# A nanobody against a LysR-type helix-turn-helix domain

The starting design is a 120-residue nanobody (VHH) set against the helical surface of an HTH LysR-type domain-containing protein from Alphaproteobacteria. None of the binders described here has been made or assayed, so both the structures and the effects on binding are predictions.

Target sequence: MQIRHLSFFVTLAQEKHFGRAARACGVSQPTLSSAIQKLEKDLDAQLIERGQSFRGLTTDGIKVLAWGKRILDNYDLLRADLRVTCSDRKVRQRSGIQSGPLSQDHVKSPEL

Starting nanobody: EVQLVESGGGLVQPGGSLRLSCTTSTSLDSIRLMGWYRQAPGKQRELVASITSQSYTLYADSMKGRFTISRDNARNTVFLEMNNLTTEDTAVYYCNAVKGPHFAIEENYWGQGTQVTVSS

Computed backbone of the complex, before any changes:
Amino acid sequence: MQIRHLSFFVTLAQEKHFGRAARACGVSQPTLSSAIQKLEKDLDAQLIERGQSFRGLTTDGIKVLAWGKRILDNYDLLRADLRVTCSDRKVRQRSGIQSGPLSQDHVKSPEL
Amino acid sequence: EVQLVESGGGLVQPGGSLRLSCTTSTSLDSIRLMGWYRQAPGKQRELVASITSQSYTLYADSMKGRFTISRDNARNTVFLEMNNLTTEDTAVYYCNAVKGPHFAIEENYWGQGTQVTVSS
Repeated sequence: MQIRHLSFFVTLAQEKHFGRAARACGVSQPTLSSAIQKLEKDLDAQLIERGQSFRGLTTDGIKVLAWGKRILDNYDLLRADLRVTCSDRKVRQRSGIQSGPLSQDHVKSPEL
Repeated sequence: EVQLVESGGGLVQPGGSLRLSCTTSTSLDSIRLMGWYRQAPGKQRELVASITSQSYTLYADSMKGRFTISRDNARNTVFLEMNNLTTEDTAVYYCNAVKGPHFAIEENYWGQGTQVTVSS
């Protein structure tokens, strides 16, 4: 299971529209849909009500949404914790990128 | 763009208390993570506390038990209650907001800072 796919699912649940969710995630609709299907396979659960358009969450989808938000919040706190005491060394190491691990968008990208 | 305005800093005696406020120009619901950082003269900026949209919190070890971060979504405001202050807490305190999708380019916004001075 990839945490990135969990983020896409949480975004879909918030936007309640595949197109808007894909745009919010910065991916294509097919990429978003495939990530949701992969997440469902990895969890052995249907999360989305069947249909051509977004029709809501299943009972399992509601559970995964609640847990997904907690996981992503803790992921954000983990990254914030790792940014404690940003030293001159870190600024020098990041001069070309300017993003530390806690500020980067691709810090740990197991989905890649 | 998000604007952050800190307030509540000032001069306080050791053992005293202060409450800092950070008001955002956008809904806190659209912000993934709010935090307080501080920078003393000649020191690196360091994390003080963070709070998520669901109110999970993180405190730096040295602030644990003395400081409390909280949020008020209705007022678009995050607070830092600071108790039992010492001269080591003297610093400029900055509010930080993190926005944007996970695993993409994150947007970091910073306030101008508010001075906290602990002195007898």

Numbering is sequential along each chain and follows no antibody scheme. The nanobody's CDR2 lies along a target helix, with T52, Q54, Y56 and L58 covering the target's K69 to D81. From CDR1, R32 forms a salt bridge with target D76. In CDR3, H102 hydrogen-bonds to the same aspartate, F103 rests against target I3, R4, S7 and Y75, and E106 pairs with target R79. Framework residues Q44 and L47 reach target D88 and V84.

Each variant is compared with the reference, the best design up to that point. Replacements are always in the binder.

## S55->G and P101->Q

S55 in CDR2 has no steady contact with the target, and P101 in CDR3 only grazes target A24 and C25. The variant is predicted to bind better and becomes the reference. In a shifted pose, Q101 hydrogen-bonds to target T11 and packs against T11 and A24, while G55 makes no lasting contact. Glutamine offers reach and a polar group that proline lacks, a plausible source of the gain, although the glycine may contribute.

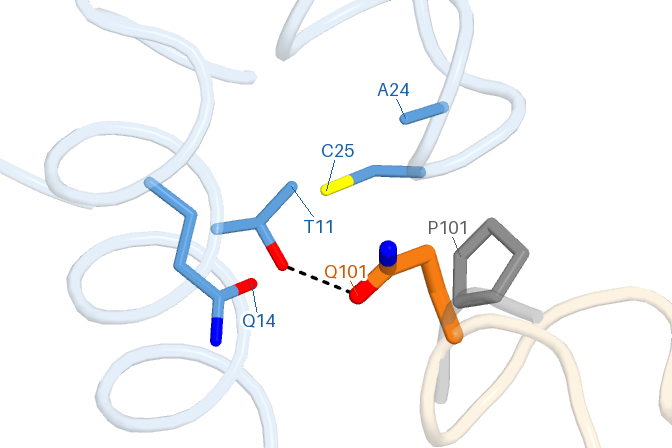
P101->Q near target T11, A24 and C25, with the old side chain in gray, the new one in orange and target residues in blue. These views use one predicted model apiece and draw its polar contacts as dashes; the discussion ignores those that don't recur across predictions.

## Q54->L and A104->K

Q54 in CDR2 packs against and hydrogen-bonds to target D73 and K69, the latter through the target's backbone. A104 in CDR3 brushes target A24 and C25. Predicted binding is essentially unchanged, and the reference stays. L54 gives up the side-chain hydrogen bonds but keeps its backbone bond to D73 and packs on target K69, R70 and D73. K104 only skims the target. The glutamine's amide may be dispensable, unless the two replacements offset each other.

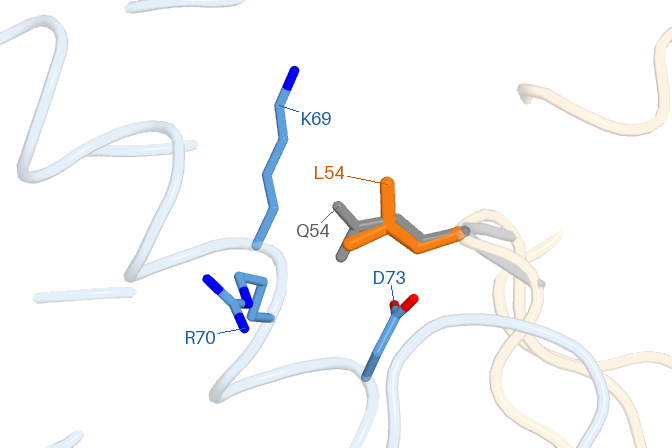
Q54->L beside target K69, R70 and D73, with the old binder superimposed on the new pose.

## L33->V and Y109->F

L33 in CDR1 lightly touches target D76, L77 and A80, while Y109 in CDR3 has no steady partner. This variant is inferior by the score. V33 packs on D76, and F109 stays off the target. Binder Y37 gains contacts with target A80 and R83, but binder L47 and L58 lose their packing on V84 and A80. Either replacement could have altered how the nanobody sits along the helix.

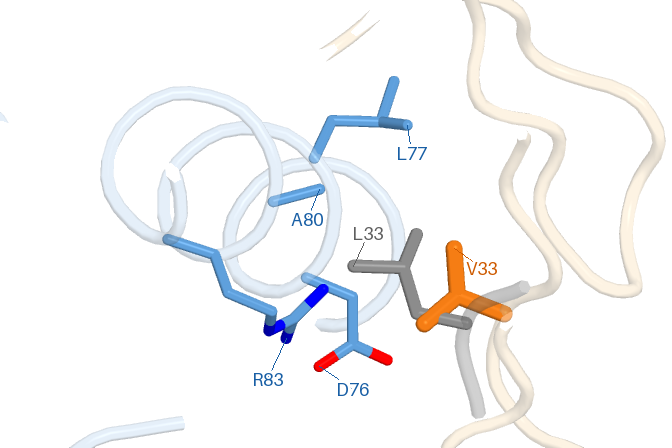
L33->V with target D76, L77, A80 and R83.

## A104->L

The small CDR3 residue A104 lies at the edge of target A24 and C25. Leucine here is predicted to improve binding and is carried forward. L104 itself only brushes these residues and target G26. As the pose adjusts, binder Q101 trades packing on T11 for packing on C25, and binder E106 moves away from the like charge of target D76. The benefit may come from a better-seated loop more than from direct contact.

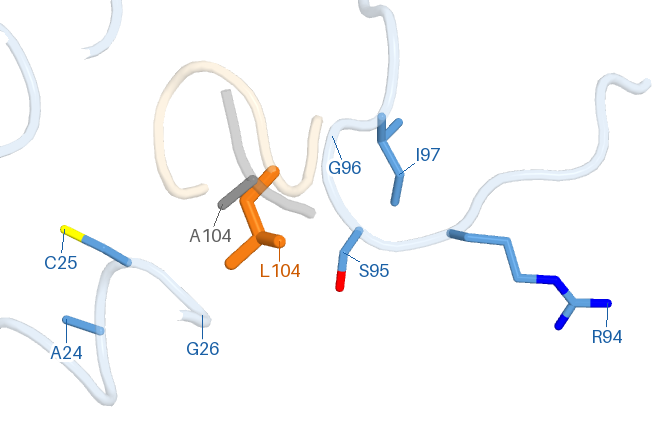
A104->L next to target A24, C25 and G26.

## Q54->G and Q101->P

Binder Q54 holds target K69 and D73, and Q101 hydrogen-bonds to target T11 while packing on A24 and C25. Predicted binding is reduced. G54 retains only the backbone bond to D73, P101 hardly reaches A24, and binder E106 again approaches target D76. Losing the T11 bond is a likely cost, consistent with the earlier gain on introducing Q101, but this pair does not separate the two effects.

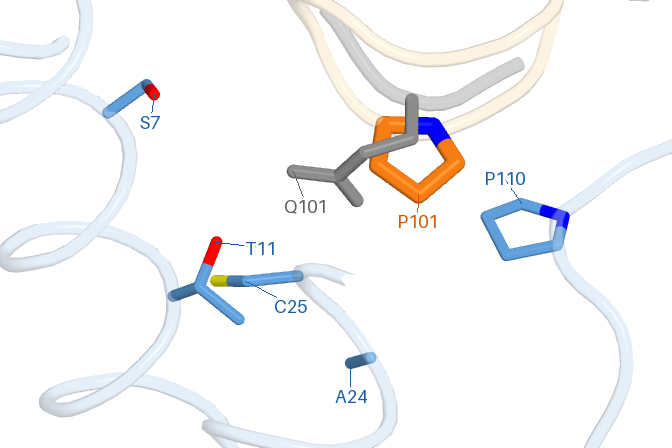
Q101->P near target T11, A24 and C25.

## R32->Y and N108->D

R32 in CDR1 forms the salt bridge with target D76, though it also lies near the positive R79. N108 in CDR3 makes glancing contact with target R83 and H106. The variant is predicted to bind far worse. The model cannot place it with confidence, so no new contacts can be described. Tyrosine cannot supply a charge to pair with D76, which is one likely cause, and the added aspartate may be another.

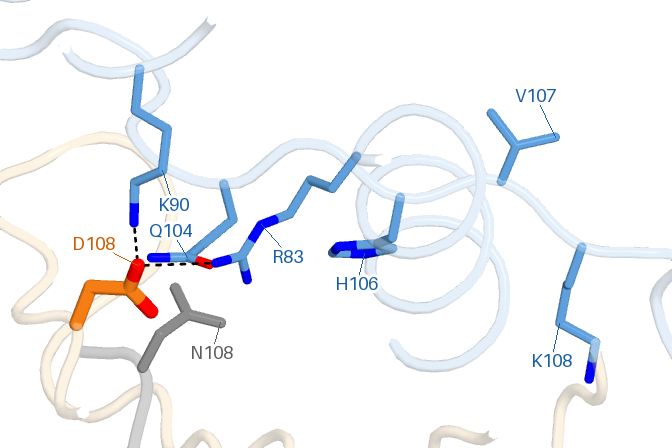
N108->D with target R83 and H106 among the surrounding residues.

## R32->Y and F103->M

Here the binder's partner for target D76 is replaced together with F103, whose ring lies against target I3, R4, S7 and Y75. Predicted binding is greatly reduced, and again no reliable pose emerges. The shared tyrosine casts suspicion on position 32, although exchanging a flat ring for flexible methionine could be costly in itself.

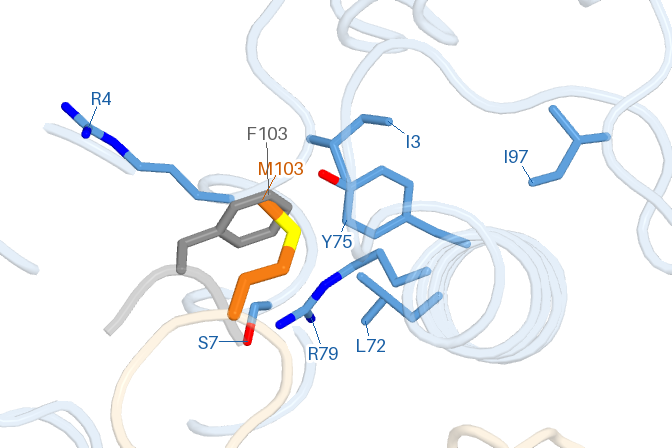
F103->M amid target I3, R4, S7 and Y75.

## S50->Q

S50 in CDR2 sits just within reach of target L77 and A80. The replacement is predicted to impair binding. Q50 touches the same residues just as lightly, and the pose shifts. The contacts do not explain the loss, though a larger polar group may be awkward beside this nonpolar patch.

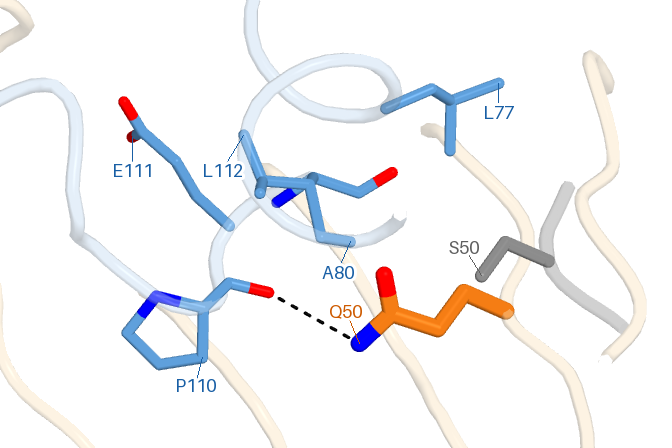
S50->Q facing target L77 and A80.

## L104->N and E106->G

In CDR3, L104 borders target A24, C25 and G26, and E106 forms a salt bridge with target R79. By the score, the variant is far inferior. G106 has no steady contact, and the loop rearranges so that the backbones of N104 and H102 bond to R79. Binder Q101 gains hydrogen bonds, but H102 loses its packing on target D76 and F103 its packing on I3. The new bonds apparently cannot make up for the lost charge pair and packing, though neither replacement can be blamed alone.

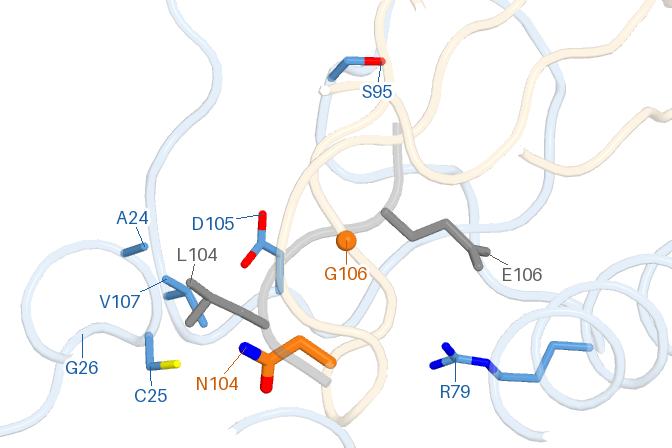
L104->N and E106->G with target A24, C25, G26 and R79.

## F103->L

Binder F103 occupies the patch formed by target I3, R4, S7 and Y75. With leucine as the only replacement, the nanobody is predicted to bind far worse. L103 keeps I3, R4 and Y75 but loses S7. Its neighbors find some new contacts, yet Q101 loses its hydrogen bond to target T11 and H102 its packing on target D76. Hydrophobicity alone seems insufficient, and the broad phenyl ring probably positions the whole loop.

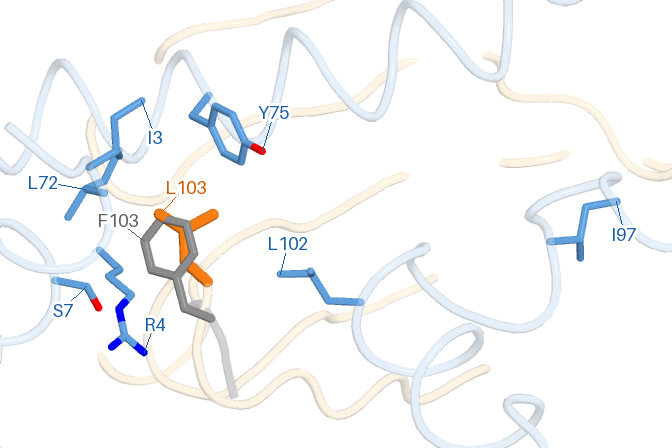
F103->L against target I3, R4, S7 and Y75.

## Y56->R and L58->V

In CDR2 of the reference, Y56 hydrogen-bonds to target R70 and packs on R70 and D73, while L58 covers target L77, A80 and D81. The pair is predicted to impair binding. R56 bonds to target N74 instead, V58 no longer reaches A80, and binder Q54 loses its backbone bond to D73. Reduced coverage of the helix is a likely cause, perhaps compounded by placing a positive charge near R70.

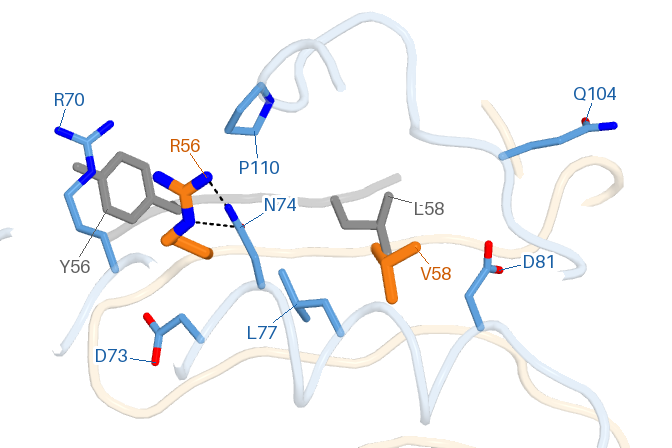
Y56->R and L58->V along target R70, D73, N74, L77 and D81.

## Y56->F and Y109->M

Binder Y56 meets target R70 through both packing and a hydrogen bond, whereas Y109 has no steady contact. The variant is predicted to bind worse. F56 preserves the packing on R70 and D73 without the bond, M109 remains away from the target, and binder Q101 slips off target C25. The tyrosine hydroxyl may matter, but both variants that replace Y109 also lose ground, so an indirect effect from there is possible.

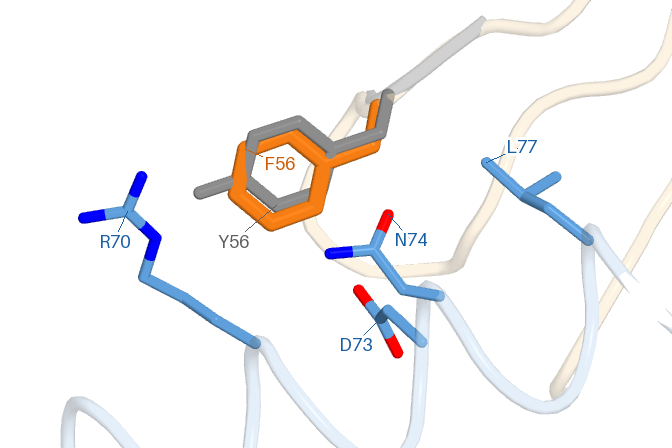
Y56->F beside target R70 and D73.

## I105->P

I105 lies in CDR3 and makes no lasting contact with the target. Proline leaves predicted binding about the same, and the reference is kept. P105 is likewise free of the target, although binder E106 drifts toward target D76. The loop appears to tolerate a constrained backbone here.

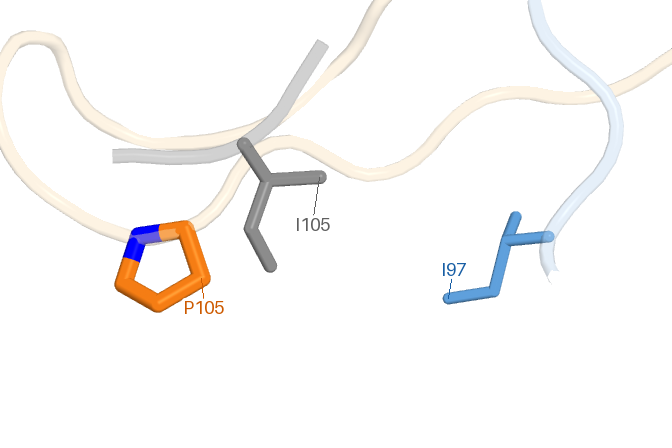
I105->P with target I97.

## R32->Q

This replacement alone removes the charge with which binder R32 pairs with target D76 and approaches R79. Predicted binding is sharply reduced. Q32 still hydrogen-bonds to D76, and binder E106 moves near that aspartate. A neutral hydrogen bond seems a poor substitute for the salt bridge, in agreement with both tyrosine variants. The arginine may also help offset the negative charges that gather here.

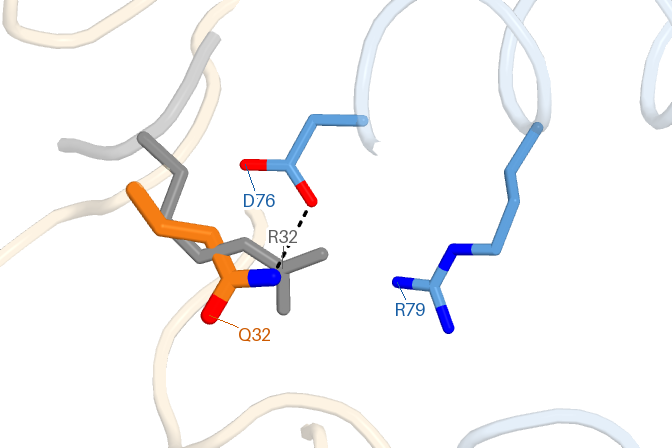
R32->Q near target D76 and R79.

## S53->P and Q54->G

In CDR2, S53 grazes target D73, and Q54 engages both K69 and D73. The variant is superior by the score and becomes the reference. P53 still only grazes D73, and G54 keeps just its backbone bond to it, so added contacts do not account for the gain. Proline followed by glycine often favors a tight turn, which might hold this backbone in place. Since G54 also appears in an inferior variant, it cannot be credited by itself.

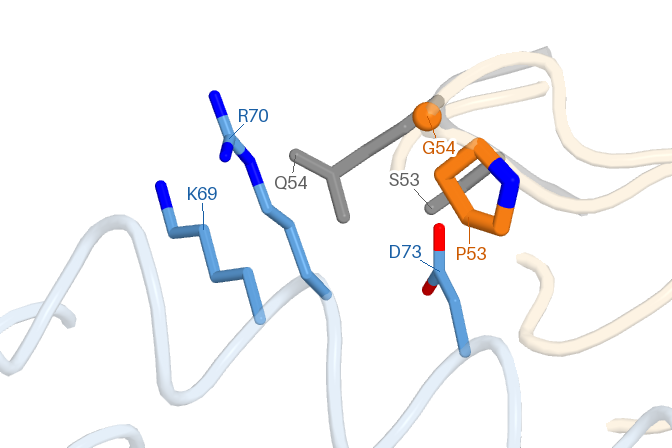
S53->P and Q54->G beside target K69, R70 and D73.

## S50->D and I105->L

Binder S50 lightly contacts target L77 and A80, and I105 has no steady partner. The variant is predicted to bind worse. D50 and L105 add no direct contacts. Binder E106 gains a salt bridge with target R83, while R32 loses packing on target D76. As with glutamine, a larger polar residue at position 50 may fit poorly, and aspartate also brings negative charge toward an acidic helix face. The leucine's share is unresolved.

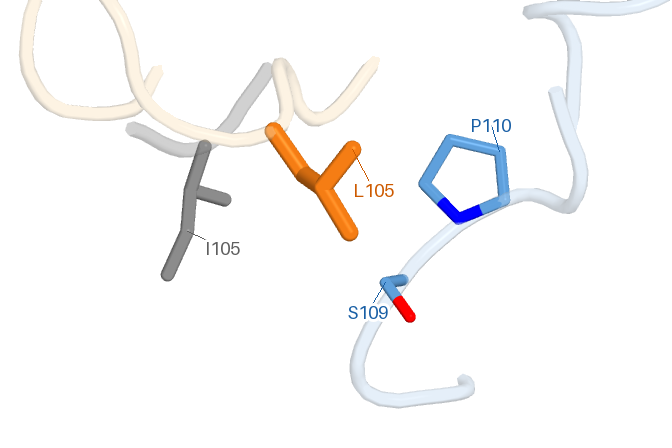
I105->L near target S109 and P110, with the old binder superimposed on the new pose.

## I105->V

Binder I105, which stays clear of the target, is shortened by one carbon. Predicted binding is practically unchanged, and the reference stands. V105 makes no steady contact either. Binder E106 picks up a salt bridge with target R83, showing that an extra charge pair need not raise the score.

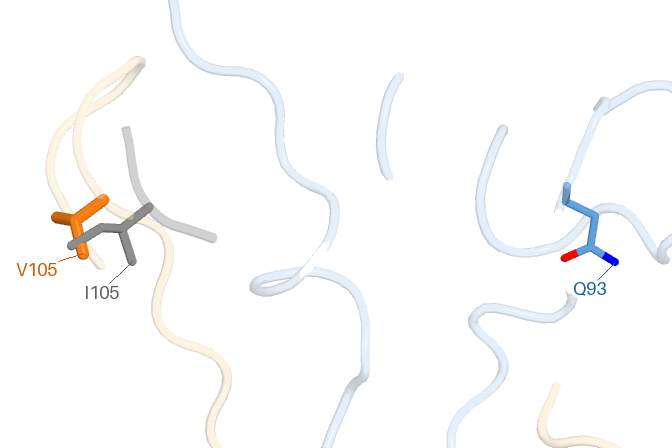
I105->V with target Q93.

## F103->H and I105->L

Binder F103 packs on target I3, R4, S7 and Y75, while I105 remains uninvolved. This variant is inferior by the score. H103 packs on target R4, F8 and C25 and bonds to the C25 backbone, leaving I3 and Y75 behind. L105 has no steady contact. As with leucine at position 103, binder Q101 loses its bond to target T11 and H102 its packing on D76. The smaller, polar ring probably seats the loop differently, although an effect of L105 is not excluded.

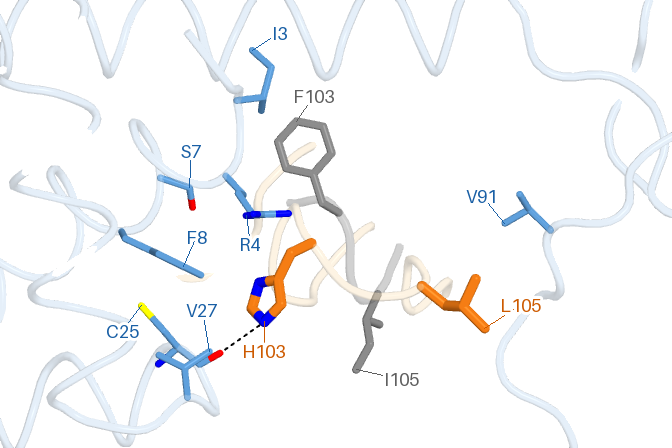
F103->H and I105->L with target I3, R4, S7, F8 and C25.

## The final design and what the target favors

The best design carries S53->P, Q54->G, S55->G, P101->Q and A104->L. It is predicted to bind far better than the starting nanobody, with a confidently modelled interface.

Final nanobody: EVQLVESGGGLVQPGGSLRLSCTTSTSLDSIRLMGWYRQAPGKQRELVASITPGGYTLYADSMKGRFTISRDNARNTVFLEMNNLTTEDTAVYYCNAVKGQHFLIEENYWGQGTQVTVSS

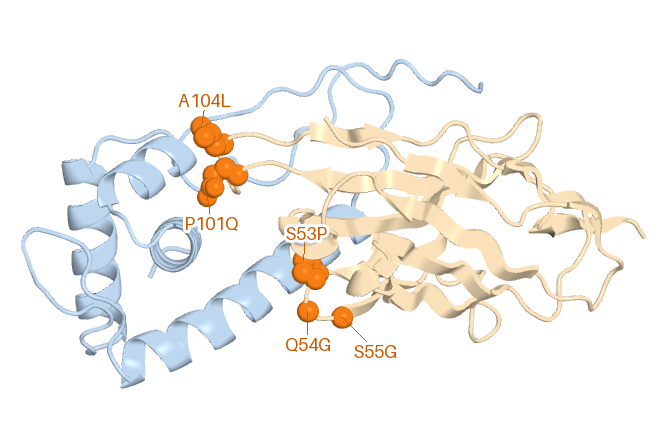
The final complex, with the target in pale blue, the binder in pale orange and the side chains that differ from the start as orange spheres.

The predictions most clearly favor two binder residues: a positively charged arginine at position 32 to pair with target D76, and a phenylalanine at 103 to cover target I3, R4, S7 and Y75. Around them, H102 bonds to target D76, an acidic residue at 106 pairs with target R79, and a glutamine at 101 reaches target T11. Leucine is preferred to alanine at 104, where it packs on target C25 in the final design.

Along the helix, the favored CDR2 presents T52 and the backbone of residue 54 to target D73, within a proline-glycine-glycine segment. It keeps tyrosine at 56 against target R70 and leucine at 58 against A80 and D81, although the evidence for these two comes only from paired replacements.

The predictions argue against neutralizing position 32, exchanging the phenyl ring at 103, or putting a larger polar residue at 50. Position 105 accepts proline or valine without benefit. New hydrogen bonds offer little when they come at the expense of the contacts around target D76 and the patch beneath binder F103.